User: The surface this antibody covers is a mostly helical, acid-rich face of a putative pterin-4-alpha-carbinolamine dehydratase from Bacillales. What does that face offer a binder? The sequences are below, with residues numbered sequentially along each chain.
Target: MERLSDEQIEIELENLANWKLVDEKWIRRRYKFKDYLNGVEFVRKVAEYAEGKNHHPNIAIDYKVVTLKISSWEMRGLTDLDFEMAQHFDELYEEQEQ
Starting antibody Fv, heavy then light: VH: QVQLQESGPGLVKPSETLSLTCTVSGGSISSKKSYLGWIRQPPGKGLEWIGSIVAGRLTYYNPSLKSRVTISVDTSKNQFSLKMNSMTAADTAVYYCARGELPGGGGRGSYSRYSFEYWGQGTLVTVSS VL: QSALTQPPSVSGAPGQRVAISCTGSSANSGYFSYVHWYQQLPRTAPKLLIYGSRRRPSGVPDRFSGSQSGTSASLVITGLQPEDEADYFCQSYLLNQRALVFGTGTKVTVL

The two are predicted to dock like this:
């Protein structure tokens, strides 16, 4: 897996709503939910997907807000996999009840 | 509606450089979501990806061809081009240009990433002495 | 030599079901992105048939369906029609190589 350049990251972030570069080498999004347990169900789906990819985001649940943060630590930066997974997390969010 | 048309010579001598141009209508080639590619197909054989350009800026090449391929853009003419050096008989093929779009944020349609929705009609390039 | 292998041909009678496999090399396990499928009628350019492993563009009949599990993907045609006789190619993106790869291609013959 190859680490992305700053220009590659710029283009990828312009094509992702609500994801931001944080802590130099991470991308993060916060997801809001109307019901707390819908956020927990979202996390379950995220975890199953991440396990299948053998690549895992940091997950925080703050009541009705779920924060996902992902990086390719072994590459000391971001890779194509991070952005593919971020996009899939957005699809999971759009597909379910919030 | 997006349309693509390849143009260039149909005959190239061995060791010479192929130069093809794809003219795009109905969409800007420098759009942030623009994904443009060159694909070839030898007669009776399968499809081989040559290379792509993302957002009119970033080029990616098939590792097996990278040493002799250059993809470039001319935004003023809404065209992108392929140069392939050191042509041999094995490079005889129909050459296609194609376009897909990178999906936007917000989740919907993301599954179309790196697909090619629009194709030119193709142009046969024969490498013969 | 392609990282995605398909059977060279499959056949079926009108109305039958055919399936086309698209199998990734074990060396690239875990690095394949979504699988897309293209139909290529004789002497024409490829046409996007399935994207995102299972989604159909507008205008593609629902008798075409796709699926993906790990490094393997499948295209299924139910209710096979004479006009489905064509070449079919899968395609993916290799995340570790930043490269597109097309499958070896499958000719579907309608008997």
């Amino acid at each position: 897996m190859e680490r992305l350049s700053d220009e590659q990251i710029e283009i990828e972030l312009e094509n992702l709503a609500n994801w931001k570069l944080v802590d130099e080498k991470w991308i993060r999004r916060r997801y809001k939910f109307k019901d707390y347990l819908n956020g927990v169900e979202f996390v379950r789906k995220v975890a199953e997907y991440a396990e299948g990819k053998n690549h895992h985001p940091n997950i925080a649940i703050d009541y009705k807000v779920v924060t996902l943060k992902i990086s390719s630590w072994e590459m000391r930066g971001l890779t194509d996999l991070d952005f593919e997974m971020a996009q899939h997390f957005d699809e999971l969010y759009e597909e379910q009840e919030q | 509606q997006v349309q693509l048309q390849e143009s260039g010579p149909g005959l190239v001598k061995p060791s010479e450089t192929l130069s093809l141009t794809c003219t795009v209508s109905g969409g800007s080639i420098s759009s942030k979501k623009s994904y443009l590619g060159w694909i070839r197909q030898p007669p009776g054989k399968g499809l081989e990806w040559i290379g792509s350009i993302v957002a009119g800026r970033l080029t990616y090449y098939n590792p097996s061809l990278k040493s002799r391929v250059t993809i470039s853009v001319d935004t003023s003419k809404n065209q992108f081009s392929l140069k392939m050096n050191s042509m041999t008989a094995a490079d005889t093929a129909v050459y296609y240009c194609a376009r897909g779009e990178l999906p936007g944020g917000g989740g919907r349609g993301s599954y179309s990433r790196y697909s090619f929705e629009y194709w030119g009609q193709g142009t046969l390039v024969t490498v013969s002495s | 030599q392609s990282a995605l292998t398909q059977p060279p041909s499959v056949s079926g009678a009108p109305g039958q079901r055919v399936a086309i496999s698209c199998t990734g090399s074990s060396a690239n396990s875990g690095y394949f992105s979504y699988v897309h499928w293209y139909q290529q009628l004789p002497r024409t350019a490829p046409k996007l048939l399935i994207y995102g492993s299972r989604r159909r563009p507008s205008g593609v009949p629902d008798r075409f369906s796709g699926s993906q599990s790990g490094t393997s993907a499948s295209l299924v045609i139910t209710g096979l029609q004479p006009e489905d006789e064509a070449d079919y190619f899968c395609q993916s993106y290799l995340l570790n190589q930043r490269a597109l790869v097309f499958g070896t291609g499958t000719k579907v013959t309608v008997l």

Expert: It offers mainly negative charge. Glu7, Glu10, Glu12 and Glu14 line one helical stretch; Asp80, Glu84, Glu91, Glu94 and Glu95 line another. Between them lie small oily spots, Met1, Ile11 and Leu81, and the polar Gln87 and His88. Below, antibody residues are marked heavy or light, and the rest belong to the target. Structures and binding changes alike are computed predictions; no measurement confirms them.

User: Take the starting design as the parent sequence. What does the variant with heavy V54F and heavy R113Q do?

Expert: Heavy Val54, in CDR-H2, only grazes Ile11, while heavy Arg113, in CDR-H3, forms a salt bridge with Glu12. The pair is predicted to weaken binding sharply, so the parent sequence stays. The variant's modelled pose is too uncertain to read new contacts. Glutamine carries no charge to pair with Glu12, which may be part of the loss, but the two mutations are not separated.

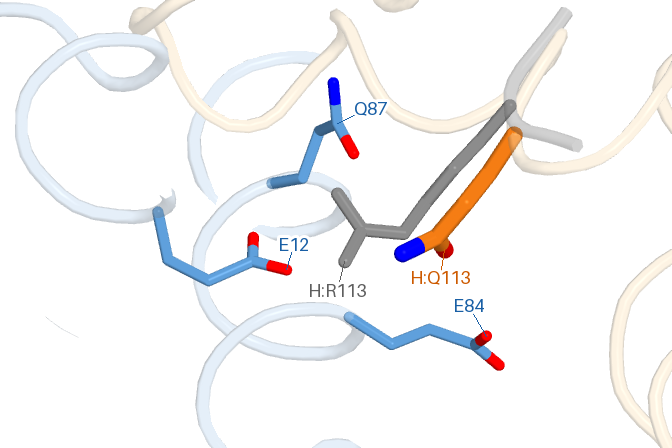
Heavy R113Q laid onto the earlier design's pose, with the old side chain gray, the new one orange and target Glu12, Glu84 and Gln87 blue. Dashes in these pictures mark polar contacts in a single prediction; the description keeps to bonds found in a majority of the models.

User: And heavy K32R with light N96D?

Expert: Heavy Lys32, in CDR-H1, packs against Glu14, pairs with its charge, and hydrogen-bonds to Asn15 through its backbone. Light Asn96, in CDR-L3, brushes Met1. Predicted affinity is essentially unchanged, and the parent sequence is kept. Heavy Arg32 retains the packing and salt bridge but not the backbone bond; light Asp96 still brushes Met1, and heavy Tyr111 stops packing on His88. Lysine and arginine are both positive, which probably explains why the Glu14 pairing survives.

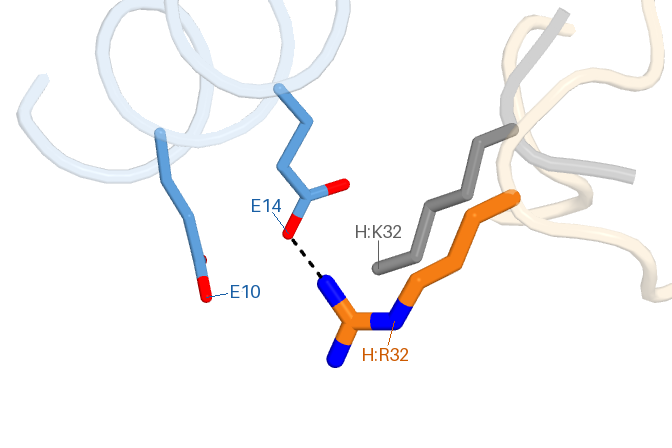
Heavy K32R beside target Glu10 and Glu14.

User: What about heavy G109D plus light Y31S?

Expert: Heavy Gly109, in CDR-H3, sits at the edge of contact with Glu91, and light Tyr31, in CDR-L1, packs on Met1. This variant is expected to hurt binding badly; the parent sequence stands. No trustworthy pose shows what replaces those contacts. An acid near Glu91 would plausibly be repelled, and serine offers Met1 far less surface than tyrosine, but either could be responsible.

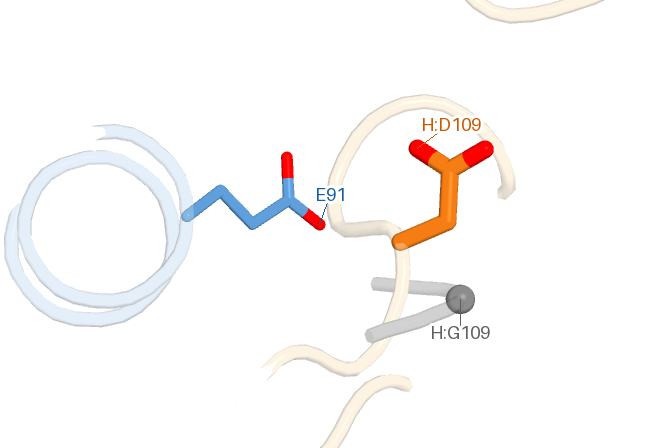
Heavy G109D near target Glu91.

User: Heavy Y60S together with heavy R113Q?

Expert: Heavy Tyr60, in CDR-H2, hydrogen-bonds to Gln8, and heavy Arg113 has its salt bridge with Glu12. Again a large drop in predicted affinity, and no change of parent. The interface cannot be read reliably for this variant. It is the second pair containing R113Q to fall steeply, which fits a need for positive charge there without proving it.

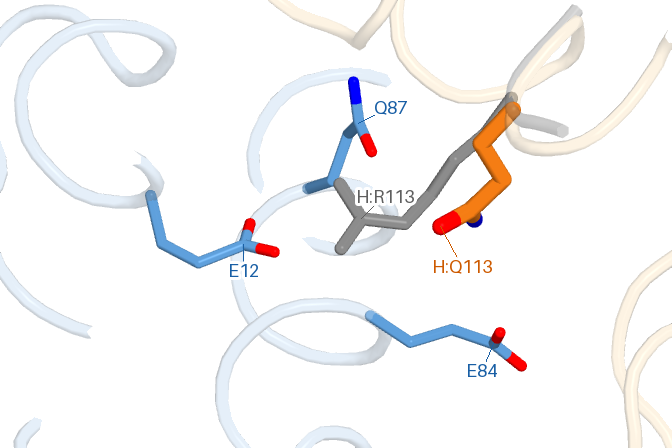
Heavy R113Q laid onto the earlier design's pose, with target Glu12, Glu84 and Gln87.

User: Now two CDR-L1 mutations, light G30Q and light Y34R.

Expert: Light Gly30 has no steady contact with the target; light Tyr34 hydrogen-bonds to His88. The variant is predicted to strengthen binding clearly and becomes the parent sequence. Light Arg34 keeps the His88 bond and adds salt bridges with Glu84 and Glu91, while light Gln30 just reaches Lys53. In CDR-H3, heavy Tyr111 gains a hydrogen bond to Glu94 and heavy Tyr114 one to Glu12, though heavy Ser110 loses contacts with Glu91. A positive charge among these acids is a likely contributor, though G30Q is not tested apart from it.

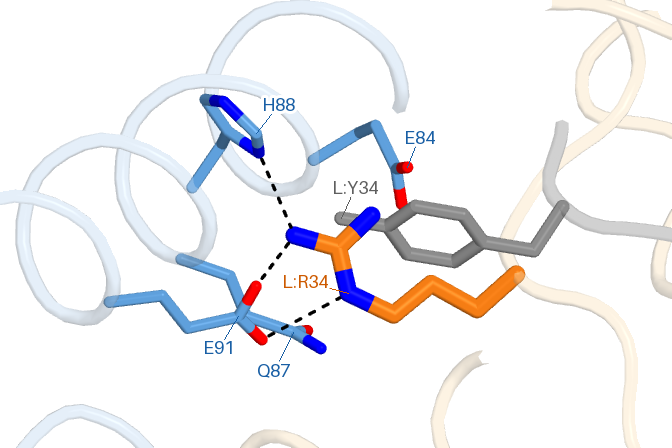
Light Y34R among target Glu84, Gln87, His88 and Glu91.

User: On that new parent, what follows from light R54K and light R98I?

Expert: Light Arg54, in CDR-L2, pairs with Glu95. Light Arg98, in CDR-L3, packs on Glu2 and forms salt bridges with Glu2 and Asp80. Predicted affinity falls, so both mutations are dropped. Light Lys54 keeps its salt bridge, whereas light Ile98 retains only the packing on Glu2. The lost charge at light 98 is the more visible deficit, though the pair leaves some doubt.

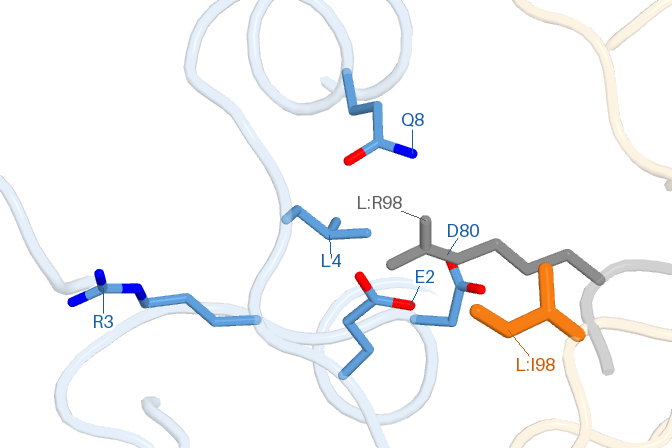
Light R98I near target Glu2, Arg3, Leu4, Gln8 and Asp80.

User: Heavy S30N and, once more, light N96D?

Expert: Neither heavy Ser30, in CDR-H1, nor light Asn96 has a steady target contact in this parent. The variant is expected to help binding plainly, and it is carried forward as the new parent sequence. Heavy Asn30 still touches nothing, and light Asp96 merely skims Met1. Elsewhere, light Ser29 now bonds to the backbone of Gly52 and, through its own backbone, to Lys53; light Gln30 also bonds to the backbone of Lys53. The mutated residues' own contacts do not explain the gain.

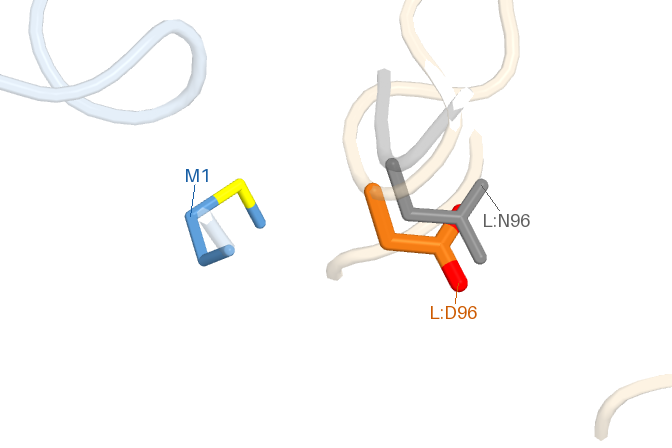
Light N96D near target Met1.

User: What if CDR-H3 takes heavy Y111L and heavy R113P?

Expert: Heavy Tyr111 packs on Glu91 and hydrogen-bonds to Glu94, and heavy Arg113 pairs with Glu12. Binding is predicted to weaken severely, leaving the parent sequence in place. Heavy Leu111 and heavy Pro113 each make only marginal contact with Gln87. Neither new side chain can hydrogen-bond or carry charge, a poor match for an acidic surface.

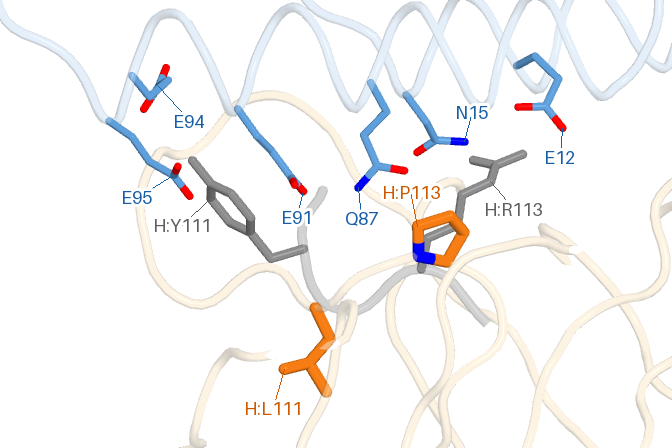
Heavy Y111L and R113P near target Glu12, Asn15, Gln87, Glu91, Glu94 and Glu95.

User: Light R55E with light L95N?

Expert: Light Arg55, in CDR-L2, forms a salt bridge with Glu95. Light Leu95, in CDR-L3, packs on Met1, Asp80, Leu81 and Glu84. The variant is expected to hurt binding greatly and is set aside. Its pose is too unsure to give contacts. Glutamate facing Glu95 should repel, and polar asparagine suits an oily contact less well than leucine; the shares cannot be divided.

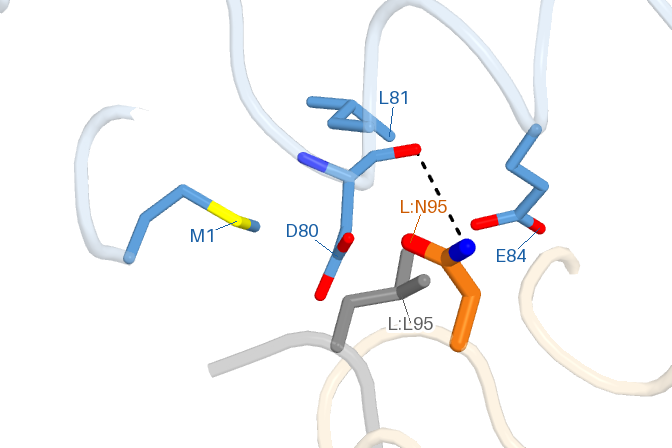
Light L95N near target Met1, Asp80, Leu81 and Glu84.

User: Heavy V54M and heavy A55V, side by side in CDR-H2?

Expert: Heavy Val54 grazes Ile11, and heavy Ala55 packs on it. Predicted affinity falls, and the parent sequence remains. The contact changes hands: heavy Met54 packs on Ile11 while heavy Val55 loses steady contact. Heavy Tyr60 also gives up its bond to Gln8, and heavy Pro103 its packing on Asn15, although heavy Arg113 gains a bond to Gln87. Those scattered losses may matter, but no single contact accounts for the result.

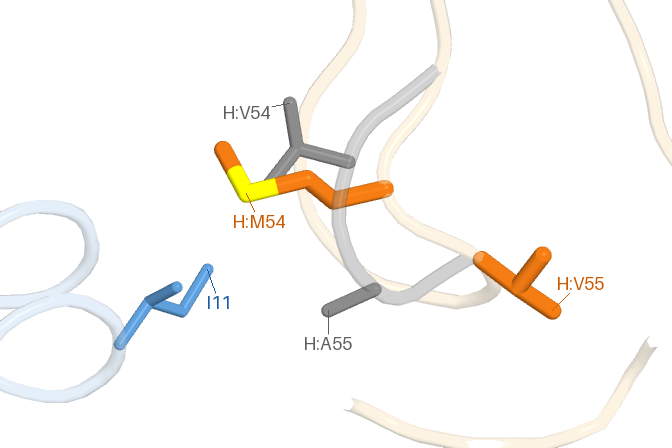
Heavy V54M and A55V near target Ile11.

User: Then heavy L58S and light L95Y?

Expert: Heavy Leu58, in CDR-H2, packs on Glu7, Gln8 and Ile11; light Leu95 covers Met1, Asp80, Leu81 and Glu84. The prediction is a steep loss of binding, and neither mutation is kept. The new interface is not modelled dependably. Serine is small and polar where leucine was oily, while tyrosine is larger than leucine and may crowd its site.

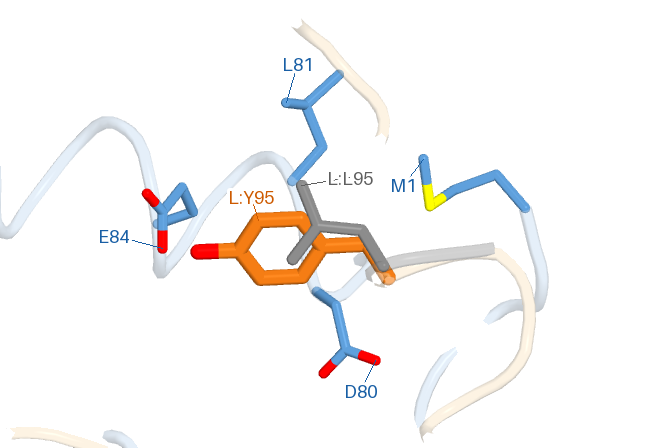
Light L95Y laid onto the earlier design's pose, with target Met1, Asp80, Leu81 and Glu84.

User: How do heavy P103M and light R98H fare?

Expert: Heavy Pro103, in CDR-H3, packs on Asn15. Light Arg98 bonds to the backbone of Glu2 and Arg3 and pairs with Glu2 and Asp80. This variant is predicted to weaken binding, and the parent sequence holds. Heavy Met103 still packs on Asn15, but light His98 keeps only a hydrogen bond to Asp80. Light Ser29 also loses its bonds to Gly52 and Lys53. Histidine is a shorter, weaker stand-in for arginine's charge, a plausible cause.

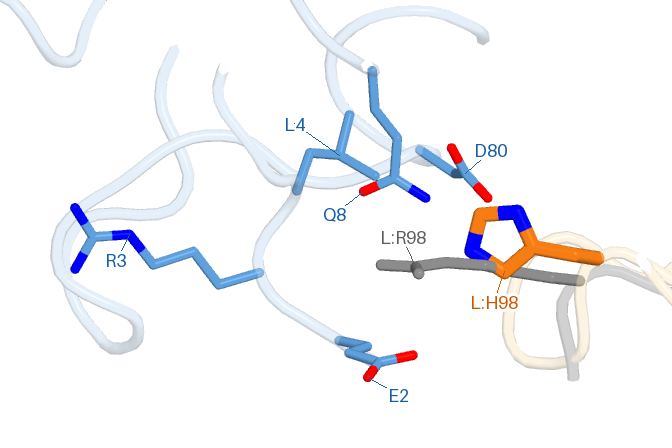
Light R98H near target Glu2, Arg3, Leu4, Gln8 and Asp80.

User: And light R55W with light R98E?

Expert: Light Arg55 pairs with Glu95, and light Arg98 has the same Glu2, Arg3 and Asp80 contacts as before. Predicted affinity falls a long way; the parent sequence is unchanged. No dependable pose emerges. Both mutations remove positive charge, and glutamate at light 98 would face Glu2 and Asp80 with like charge.

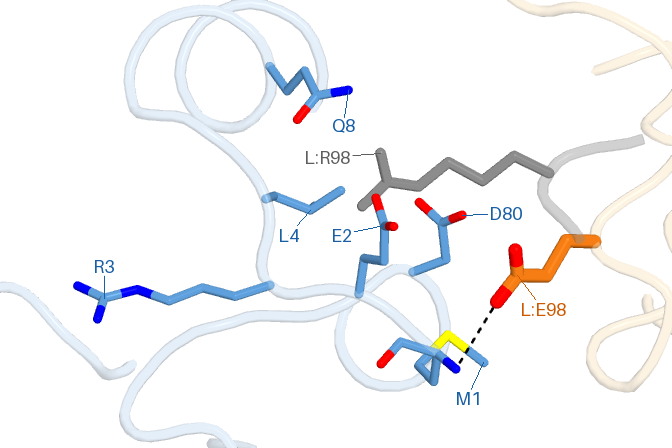
Light R98E near target Met1, Glu2, Arg3, Leu4, Gln8 and Asp80.

User: Heavy L102I and light Y93W?

Expert: Heavy Leu102, in CDR-H3, packs on Asn15; light Tyr93, in CDR-L3, packs on and hydrogen-bonds to Asp80. Together the mutations are expected to hurt binding, so they go no further. Heavy Ile102 has no steady contact, and light Trp93 only skirts Asp80. Heavy Pro103 lets go of Asn15 too. Lost contacts on both chains fit the decline, without showing which matters more.

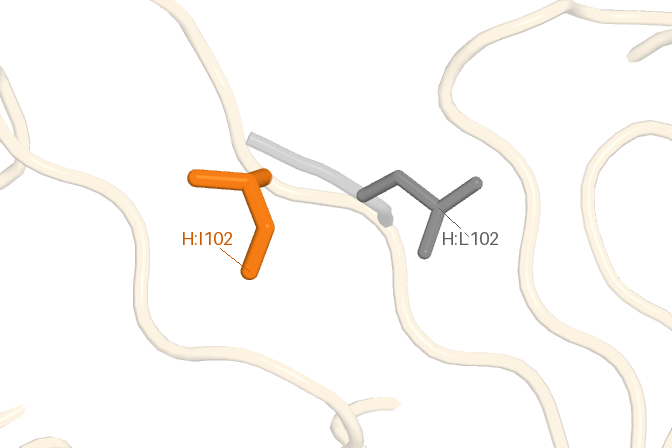
Heavy L102I, with the old binder laid onto the new pose and no target residue close enough to be drawn.

User: Heavy Y111D plus light S29V?

Expert: Heavy Tyr111 packs on Glu91 and bonds to Glu94. Light Ser29, in CDR-L1, bonds to the backbone of Gly52 and, by its own backbone, to Lys53. The variant is predicted to weaken binding drastically, and the parent sequence stays. Heavy Asp111 makes a backbone bond to Glu91 but sits near the like charges of Glu91 and Glu95. Light Val29 keeps the Lys53 bond and packs there, without the Gly52 bond. Repulsion at heavy 111 is the likeliest problem.

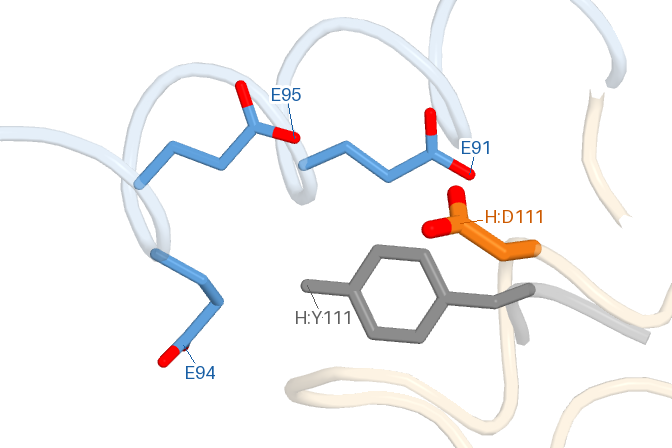
Heavy Y111D near target Glu91, Glu94 and Glu95.

User: The same positions with heavy Y111Q and light S29I?

Expert: The starting contacts are those just described. Predicted affinity falls, though less than with the previous pair, and the parent sequence survives. Heavy Gln111 still packs on Glu91 but loses the Glu94 bond; light Ile29 keeps only the backbone bond to Lys53. A neutral side chain avoids the repulsion expected of aspartate, which may explain the milder loss, though the light-chain partner differs too.

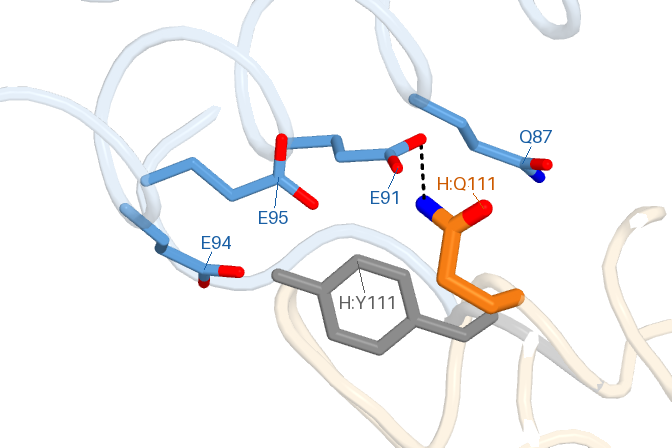
Heavy Y111Q near target Gln87, Glu91, Glu94 and Glu95.

User: Finally, heavy S31F and heavy Y35I in CDR-H1?

Expert: Neither heavy Ser31 nor heavy Tyr35 steadily touches the target. The pair is predicted to strengthen binding clearly and becomes the parent sequence. Heavy Phe31 and heavy Ile35 make no steady contact either. Heavy Pro103 gains packing on Gln87, while heavy Lys32 loses its salt bridge with Glu14 and heavy Tyr60 its bond to Gln8. The contacts leave this gain unexplained.

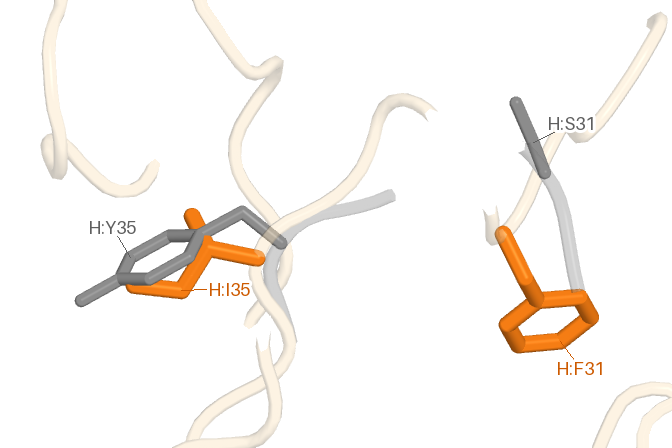
Heavy S31F and Y35I, with no target residue close enough to be drawn.

User: Which design is best overall, and what does this target want from a binder?

Expert: The last variant is best, with a predicted affinity far above the starting design's and an interface modelled with moderate confidence. It combines heavy S30N, S31F and Y35I with light G30Q, Y34R and N96D.
Best design, heavy then light: VH: QVQLQESGPGLVKPSETLSLTCTVSGGSINFKKSILGWIRQPPGKGLEWIGSIVAGRLTYYNPSLKSRVTISVDTSKNQFSLKMNSMTAADTAVYYCARGELPGGGGRGSYSRYSFEYWGQGTLVTVSS VL: QSALTQPPSVSGAPGQRVAISCTGSSANSQYFSRVHWYQQLPRTAPKLLIYGSRRRPSGVPDRFSGSQSGTSASLVITGLQPEDEADYFCQSYLLDQRALVFGTGTKVTVL

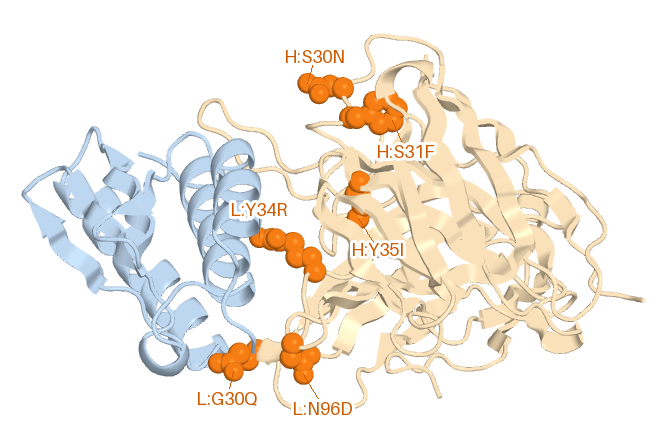
The whole final complex, target pale blue and binder pale orange, with side chains that differ from the start as orange spheres.

The predictions favor positive charge facing the acids. Arginines at light 34, 54, 55 and 98 and at heavy 57 and 113 carry the modelled salt bridges. Every variant replacing heavy Arg113, light Arg55 or light Arg98 is predicted to bind less well, though always with a second mutation present. Heavy 32 seems to accept lysine or arginine.

Oily side chains suit the small patches: leucine at heavy 58 near Ile11, and at light 95 near Met1 and Leu81, where both asparagine and tyrosine appear in sharply weakened pairs. Tyrosine looks best at heavy 111 and light 93, where it both packs and hydrogen-bonds to acids.

What to avoid, above all, is new negative charge facing the glutamates, as at heavy 109 or 111 and light 55 or 98. Light Asp96, beside Met1, appears tolerated. Since every variant pairs two mutations, these remain leanings rather than isolated effects, and the gains that came with heavy-chain changes away from the target show that contacts alone do not explain everything.